Q: The target is ribosomal protein S8 from Cafeteria roenbergensis.

Target sequence: MILLNHLITVIKLAKKSGNKNIFIGIKSSFLCYDFLRILLRQGFIKNFREIKQKRKEGYVIEFRFDERGNNIIKNIQFVASNQVFSTVKISALWKKEKGQGLFILLTPQGLLTDIEARNSNVGGKLVSIIV

Starting minibinder sequence: SDEEFEKFIEEFDDIDDDDVFVIVSNPQGKIVWLGVSLKNEEIFESLLKKGFDLANKLLREDVDEEEKKKIKKKIKKNIKKMKKAKKKENQ

Backbone model:
Amino acid sequence: MILLNHLITVIKLAKKSGNKNIFIGIKSSFLCYDFLRILLRQGFIKNFREIKQKRKEGYVIEFRFDERGNNIIKNIQFVASNQVFSTVKISALWKKEKGQGLFILLTPQGLLTDIEARNSNVGGKLVSIIV
Amino acid sequence: SDEEFEKFIEEFDDIDDDDVFVIVSNPQGKIVWLGVSLKNEEIFESLLKKGFDLANKLLREDVDEEEKKKIKKKIKKNIKKMKKAKKKENQ
Repeated sequence: MILLNHLITVIKLAKKSGNKNIFIGIKSSFLCYDFLRILLRQGFIKNFREIKQKRKEGYVIEFRFDERGNNIIKNIQFVASNQVFSTVKISALWKKEKGQGLFILLTPQGLLTDIEARNSNVGGKLVSIIV
Repeated sequence: SDEEFEKFIEEFDDIDDDDVFVIVSNPQGKIVWLGVSLKNEEIFESLLKKGFDLANKLLREDVDEEEKKKIKKKIKKNIKKMKKAKKKENQ
């Protein structure tokens, strides 16, 4: 969780700067890789690559921009509080307002979006919200 | 590119596993080390933000060599501040 928190912090700062590409030198973590995979499949980033060197590891991230040149990611946050969503609460998320953002949950199946967790009928811990 | 990142990494012998690199891309392809990780995420974010602001000045503006030196020096000072904070966390 520390590494994912750092990754989210760097992404949050980098998106403000308008940079097209960044490299985040951070120790390899399956959790961080999975998080970036979600960002990619949800259309928040254009691409990412993992770089593994003996001394240095990290990710190259290509950001995606709208027609006005603004980063697709408006806000991204790490949820530090222990908010656990039961399967019942996950089933109720279909009523969620669009403006509340995309919820990313840590589940027994790995990181899933709120929609994916609902479709798989699994609960999990809320770890990130992306607008 | 990957080649640019690999060359950048070779220049830094004292970077440990917890270090955070930020490399901003182009049109100029400049590479800037901004900071190290900290356990306190609020302090990490605050200090890293200063590094991003300085790097953006270095990368976005057509600055002369004297101003580039000043900005690079400020970035190095910010990294030292983060390293100091990291040392305190480990005590």

A: Every structure and every effect on binding described here comes from computation, not from an experiment.

Q: The first mutant changes the binder from D to S at position 17 and I to M at position 23. Loop residue D17 grazes target R55, while strand residue I23 lies against target F23, their backbones hydrogen-bonded. Gain, loss or no change?

A: No real change is predicted, so the starting design remains the baseline. S17 still grazes target R55, and M23 trades target F23 for N19, which may offset the lost strand pairing.

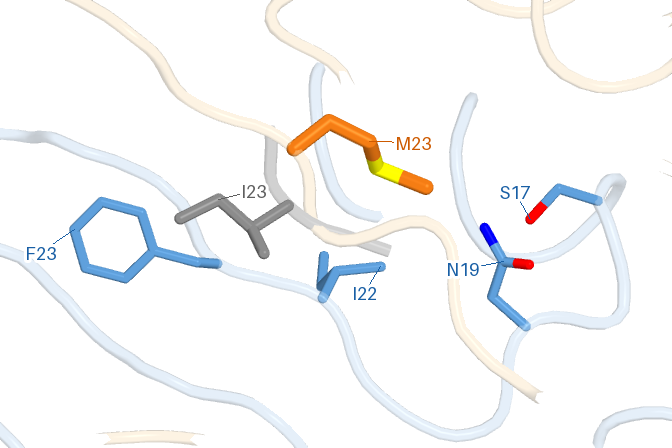
I to M at position 23 near target N19 and F23, with the old side chain gray, the new one orange and target residues blue. Each close-up shows one of several predicted models, with close polar atoms joined by dashes; the discussion ignores those that don't recur across predictions.

Q: Take E to K at position 6, in helix 1, with the loop mutations D to E at position 16 and V to I at position 20. E6 brushes target Q53, D16 has no lasting contact, and V20 skims target I24 and G25. What's the predicted effect?

A: Positive, and this becomes the baseline. K6 rests against target I51 and Q53, E16 grazes target K56, and I20 bonds to the backbone of target G25 in place of binder F21. Closer seating of helix 1 may help, though no mutation can be credited alone.

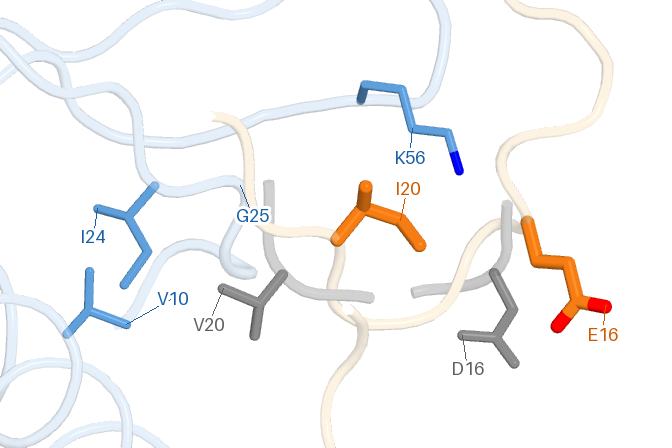
V to I at position 20 and D to E at position 16, with target I24, G25 and K56.

Q: Consider I to T at position 9, I to A at position 20 and V to L at position 24. In helix 1, I9 meets target F23, Q53 and K56; I20 bonds to target G25; strand residue V24 skims target N21 and I22. Would this bind better or worse than the baseline?

A: Worse, as modelled. The binder shifts, A20 sits against target H6, I24 and I26, and L24 makes only glancing contact. T9 loses touch with the target, suggesting that a small polar side chain cannot replace isoleucine there.

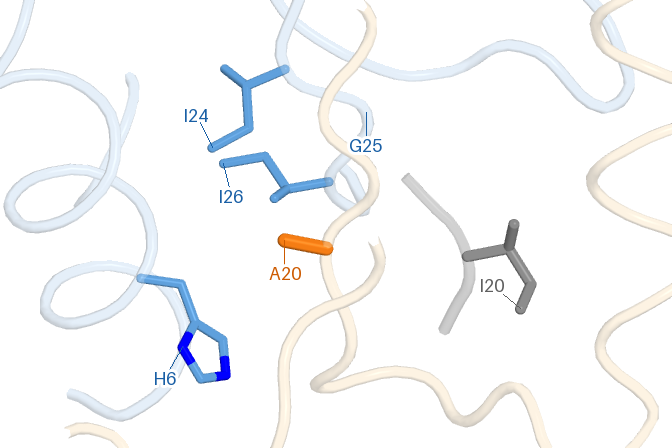
I to A at position 20, with target H6, I24, G25 and I26.

Q: Loop residue S37 hydrogen-bonds to target H6, and F52 in helix 2 covers target L13 and A14. Up, down or flat: how does binding move with S to Y at position 37 and F to I at position 52?

A: Down, in the prediction. Y37 keeps the bond and leans on target H6, but I52 reaches only target L13. The broad phenyl ring probably covers this hydrophobic patch better, although the tyrosine may share the blame.

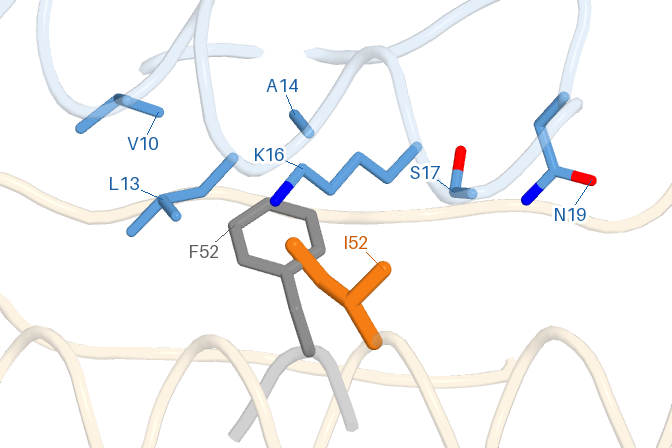
F to I at position 52, with target V10, L13, A14 and N19.

Q: In the baseline, D17 forms a salt bridge with target R55, while L59 in helix 2 has no stable partner. Would D to Y at position 17 and L to N at position 59 help or hurt?

A: They are predicted to hurt badly. Y17 lies against target K56 without the salt bridge, and N59 stays out of contact. Losing a negative charge beside this basic loop may matter, though serine was tolerated earlier; asparagine may also weaken the helix.

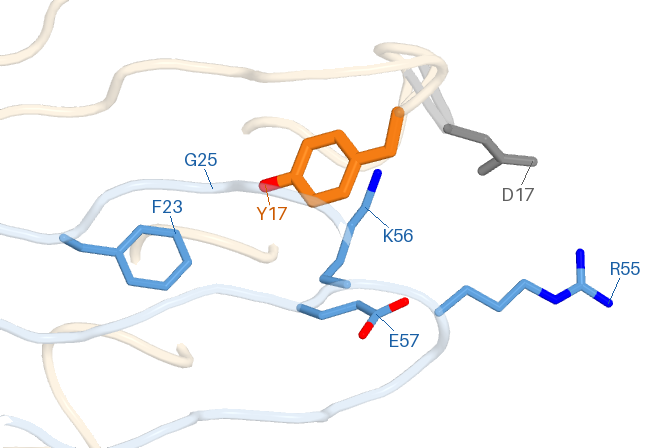
D to Y at position 17, with target R55, K56 and E57.

Q: Binder K6 rests on target I51 and Q53, and I20 bonds to target G25. Gain, loss or no change from K to V at position 6 and I to G at position 20?

A: Essentially no change is computed, and the baseline stays. Both new residues merely brush those partners, while binder F21 regains the backbone bond to target G25. Neither larger side chain appears essential.

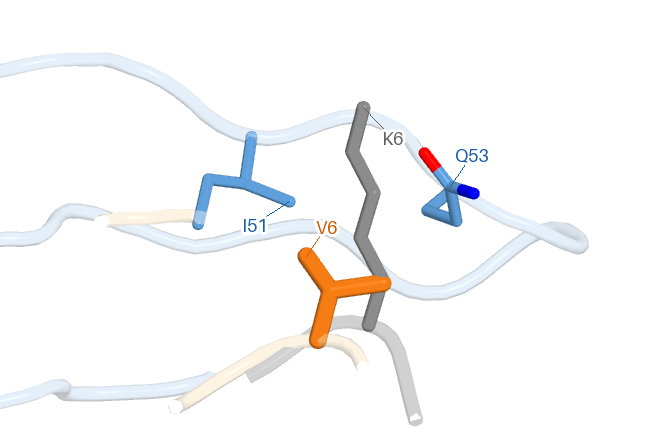
K to V at position 6, with target I51 and Q53.

Q: Now E to V at position 10, E to I at position 45 and L to F at position 59. E10 in helix 1 hydrogen-bonds to target Q53, E45 in helix 2 touches target T9 and bridges to K12, and L59 has no partner. The effect?

A: Negative, by prediction. V10 and I45 still touch target Q53 and T9 respectively, and F59 grazes target N19. Hydrophobic side chains cannot supply the lost hydrogen bond and salt bridge, which plausibly explains the drop.

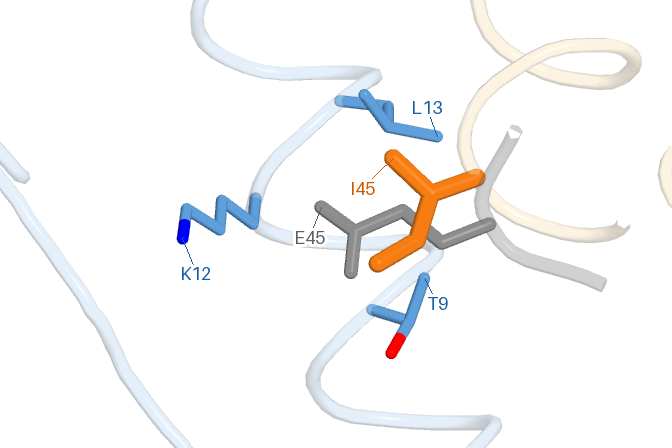
E to I at position 45, with target T9, K12 and L13.

Q: Binder I23 now touches target N19, S37 bonds to target H6, and F44 in helix 2 presses against target H6 and T9. Is binding better or worse with I to M at position 23, S to Y at position 37 and F to Y at position 44?

A: Far worse than the baseline, as modelled. The binder moves: M23 pairs with target F23, Y37 touches target H6 without bonding, and Y44 only skims target V10. The added hydroxyl at position 44 may fit poorly, but Y37 also appeared in an earlier loss.

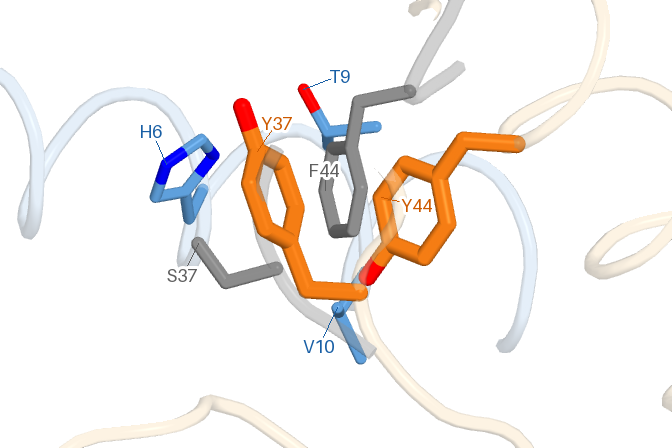
F to Y at position 44 and S to Y at position 37, with target H6, T9 and V10.

Q: In helix 1, F5 nestles against target F23, I51 and V60. Up, down or flat for F to Y at position 5?

A: Predicted binding goes up, making this the baseline. In a shifted pose, Y5 lies against target F23 and K56, binder D2 forms a salt bridge with that lysine, and binder K6 meets target R55. The hydroxyl probably steers the ring away from the hydrophobic patch, drawing the helix toward the basic loop.

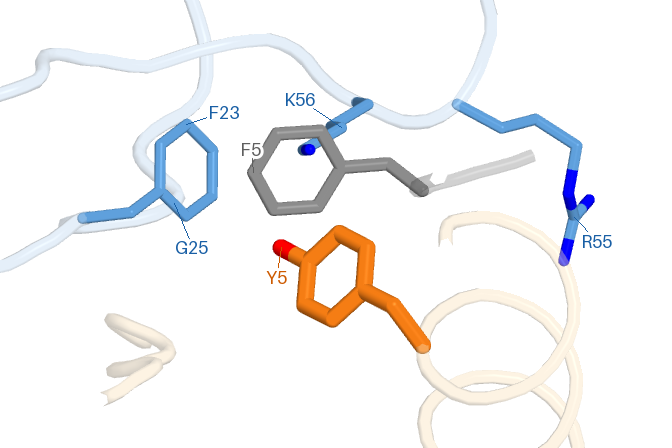
F to Y at position 5, with target F23, G25, R55 and K56.

Q: Neither loop residue F12 nor A55 in helix 2 consistently touches the target. Would F to Y at position 12 and A to G at position 55 help or hurt?

A: Hurt, the prediction says. Neither new residue makes contact, yet the binder shifts and its D2 and Y5 leave target K56. The cause seems indirect, perhaps glycine loosening the helix.

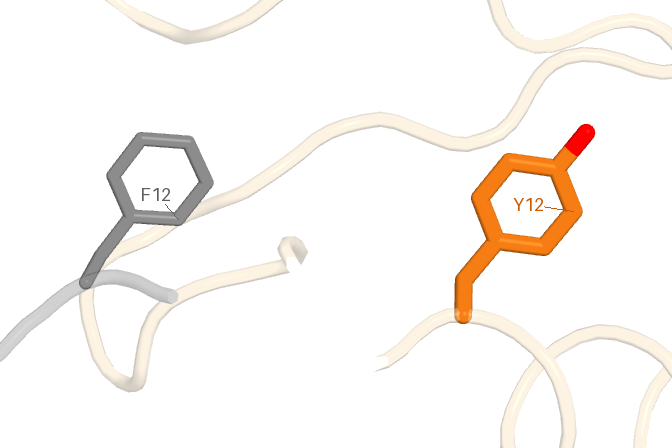
F to Y at position 12, with no target residue near enough to draw.

Q: Binder E10 now rests against target R55 in a salt bridge, while S46 in helix 2 has no partner. Gain, loss or no change from E to D at position 10 and S to K at position 46?

A: A predicted gain, and both join the baseline. D10 keeps the salt bridge with a shorter side chain, and K46 makes no lasting contact. The contacts do not explain the improvement.

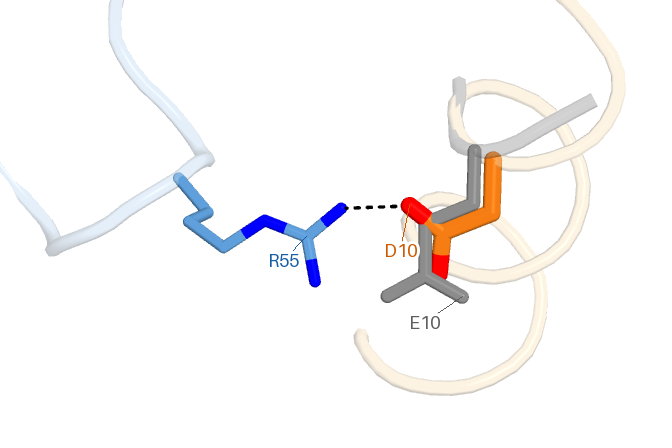
E to D at position 10, with target R55.

Q: Both F8 in helix 1 and loop residue P27 lack a regular target partner. What's the effect of F to A at position 8 and P to E at position 27?

A: Negative, and strongly so in the model. E27 gains a salt bridge with target K20 and A8 stays out of contact, but helix 1 loses contacts with target R55 and K56. The original ring or proline may support the binder's shape.

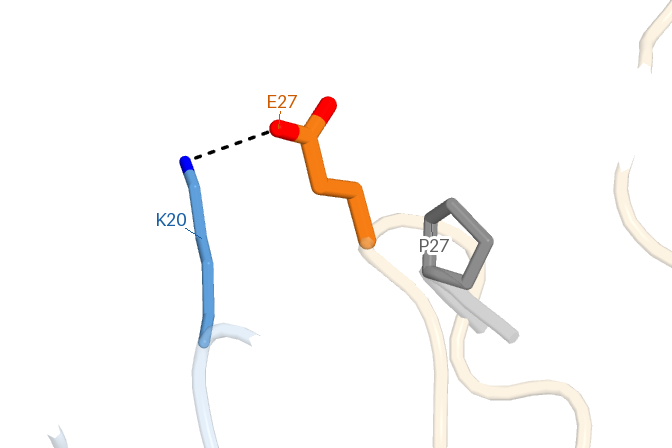
P to E at position 27, with target K20.

Q: Binder V24 brushes target N19 and I22, and loop residue L38 grazes target H6. Would V to F at position 24 with L to E at position 38 bind better or worse than the baseline?

A: Much worse, as computed. F24 presses on target I22 and E38 still grazes target H6, but the pose changes and helix 1 again loses contacts with the basic loop. The bulky ring may wedge the binder out of position.

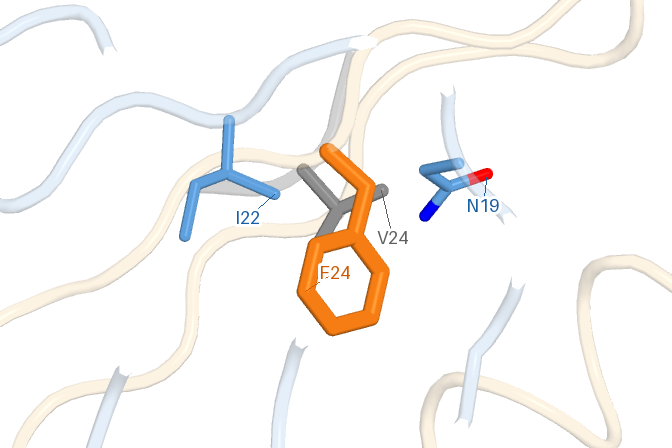
V to F at position 24, with target N19 and I22.

Q: Neither V36 in strand 2 nor E42 in helix 2 engages the target. Up, down or flat for V to I at position 36 and E to K at position 42?

A: Flat, by prediction, so the baseline holds. Both remain off the interface, which probably explains why even a charge reversal is tolerated.

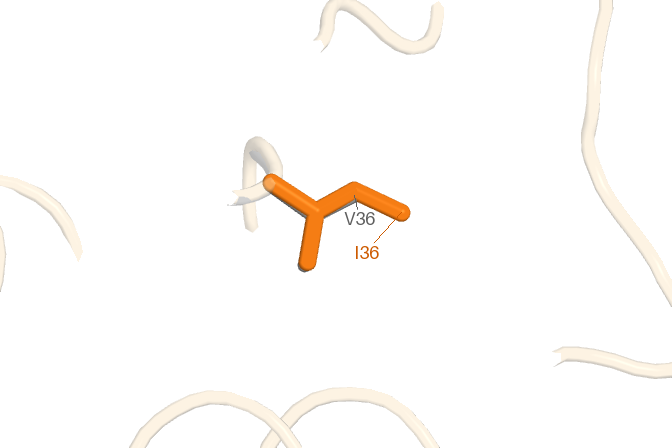
V to I at position 36, with no target residue close enough to show.

Q: Loop residue I15 has no persistent target contact in the baseline. Would I to L at position 15 help or hurt?

A: It is predicted to hurt greatly. L15 makes no contact either, but the binder shifts, and its D2, Y5 and K6 lose interactions with target K56 and R55. Side-chain branching may shape this loop, though direct contacts offer no explanation.

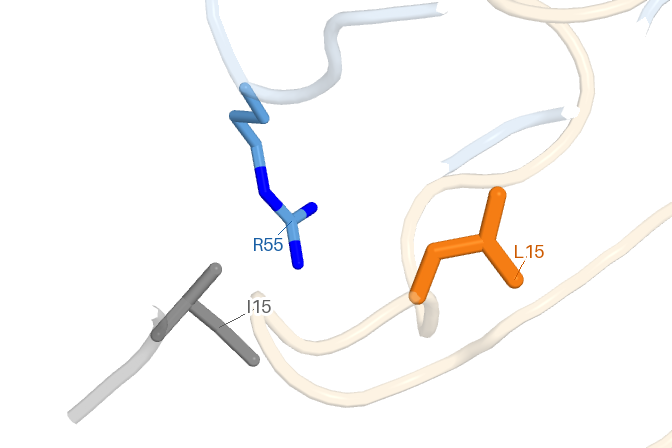
I to L at position 15, with target R55.

Q: In strand 1, V24 skims target N19 and I22, and S25 has no stable partner. Gain, loss or no change from V to I at position 24 and S to P at position 25?

A: A predicted loss. I24 meets target N19 and P25 meets target N21, but the same helix 1 contacts disappear. Proline lacks a backbone hydrogen-bond donor and may distort the strand.

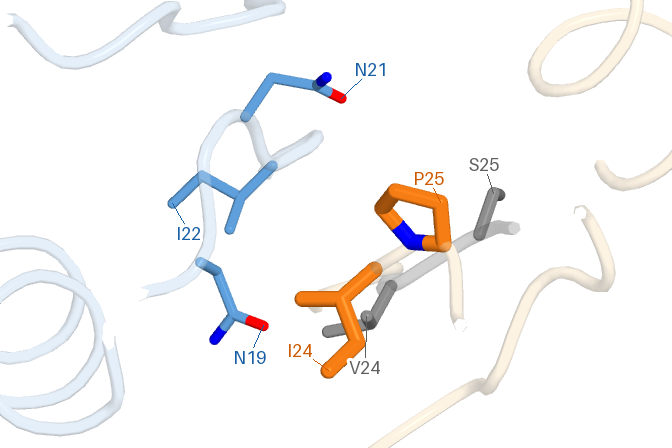
V to I at position 24 and S to P at position 25, with target N19, N21 and I22.

Q: Which design comes out best overall?

A: The one carrying F to Y at position 5, E to K at position 6, E to D at position 10, D to E at position 16, V to I at position 20 and S to K at position 46. Its predicted binding is far better than the starting design's, and its interface is modelled with confidence.

Final sequence: SDEEYKKFIDEFDDIEDDDIFVIVSNPQGKIVWLGVSLKNEEIFEKLLKKGFDLANKLLREDVDEEEKKKIKKKIKKNIKKMKKAKKKENQ

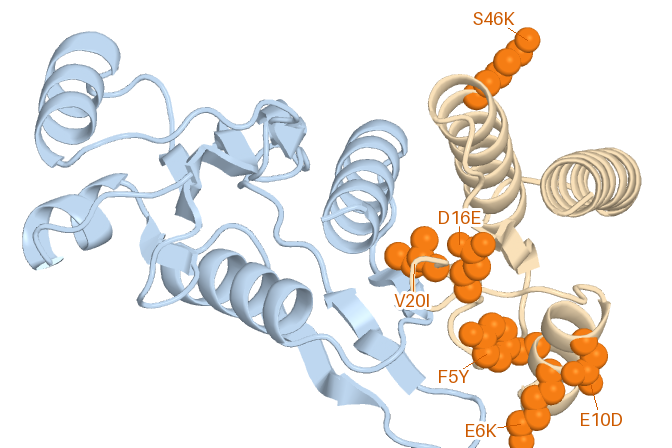
The final complex, with the target pale blue, the binder pale orange and side chains that differ from the start as orange spheres.

Q: What does this target want from a binder?

A: The predictions favor acidic side chains facing its positive charges: binder D2, D10, D17 and E45 pair with target K56, R55, K27 and K12, respectively. They also favor tyrosine at position 5, against target F23 and K56, the only gain traced to a single mutation.

In the modelled interface, binder F21 and I23 make backbone bonds to target G25 and F23. Hydrophobic V22, F44, L48 and F52 cover the target helix around T9, V10, L13 and A14, with phenylalanine apparently preferred at positions 44 and 52. Polar E41, D53 and N56 add hydrogen bonds to target T9, S17 and N19.

The predictions disfavor swapping interface acids for hydrophobic residues, enlarging V24, and placing proline in the strand, although those mutations all came with others. They also favor keeping I15, and possibly F8, F12, P27 and A55, which may position the binder without touching the target themselves.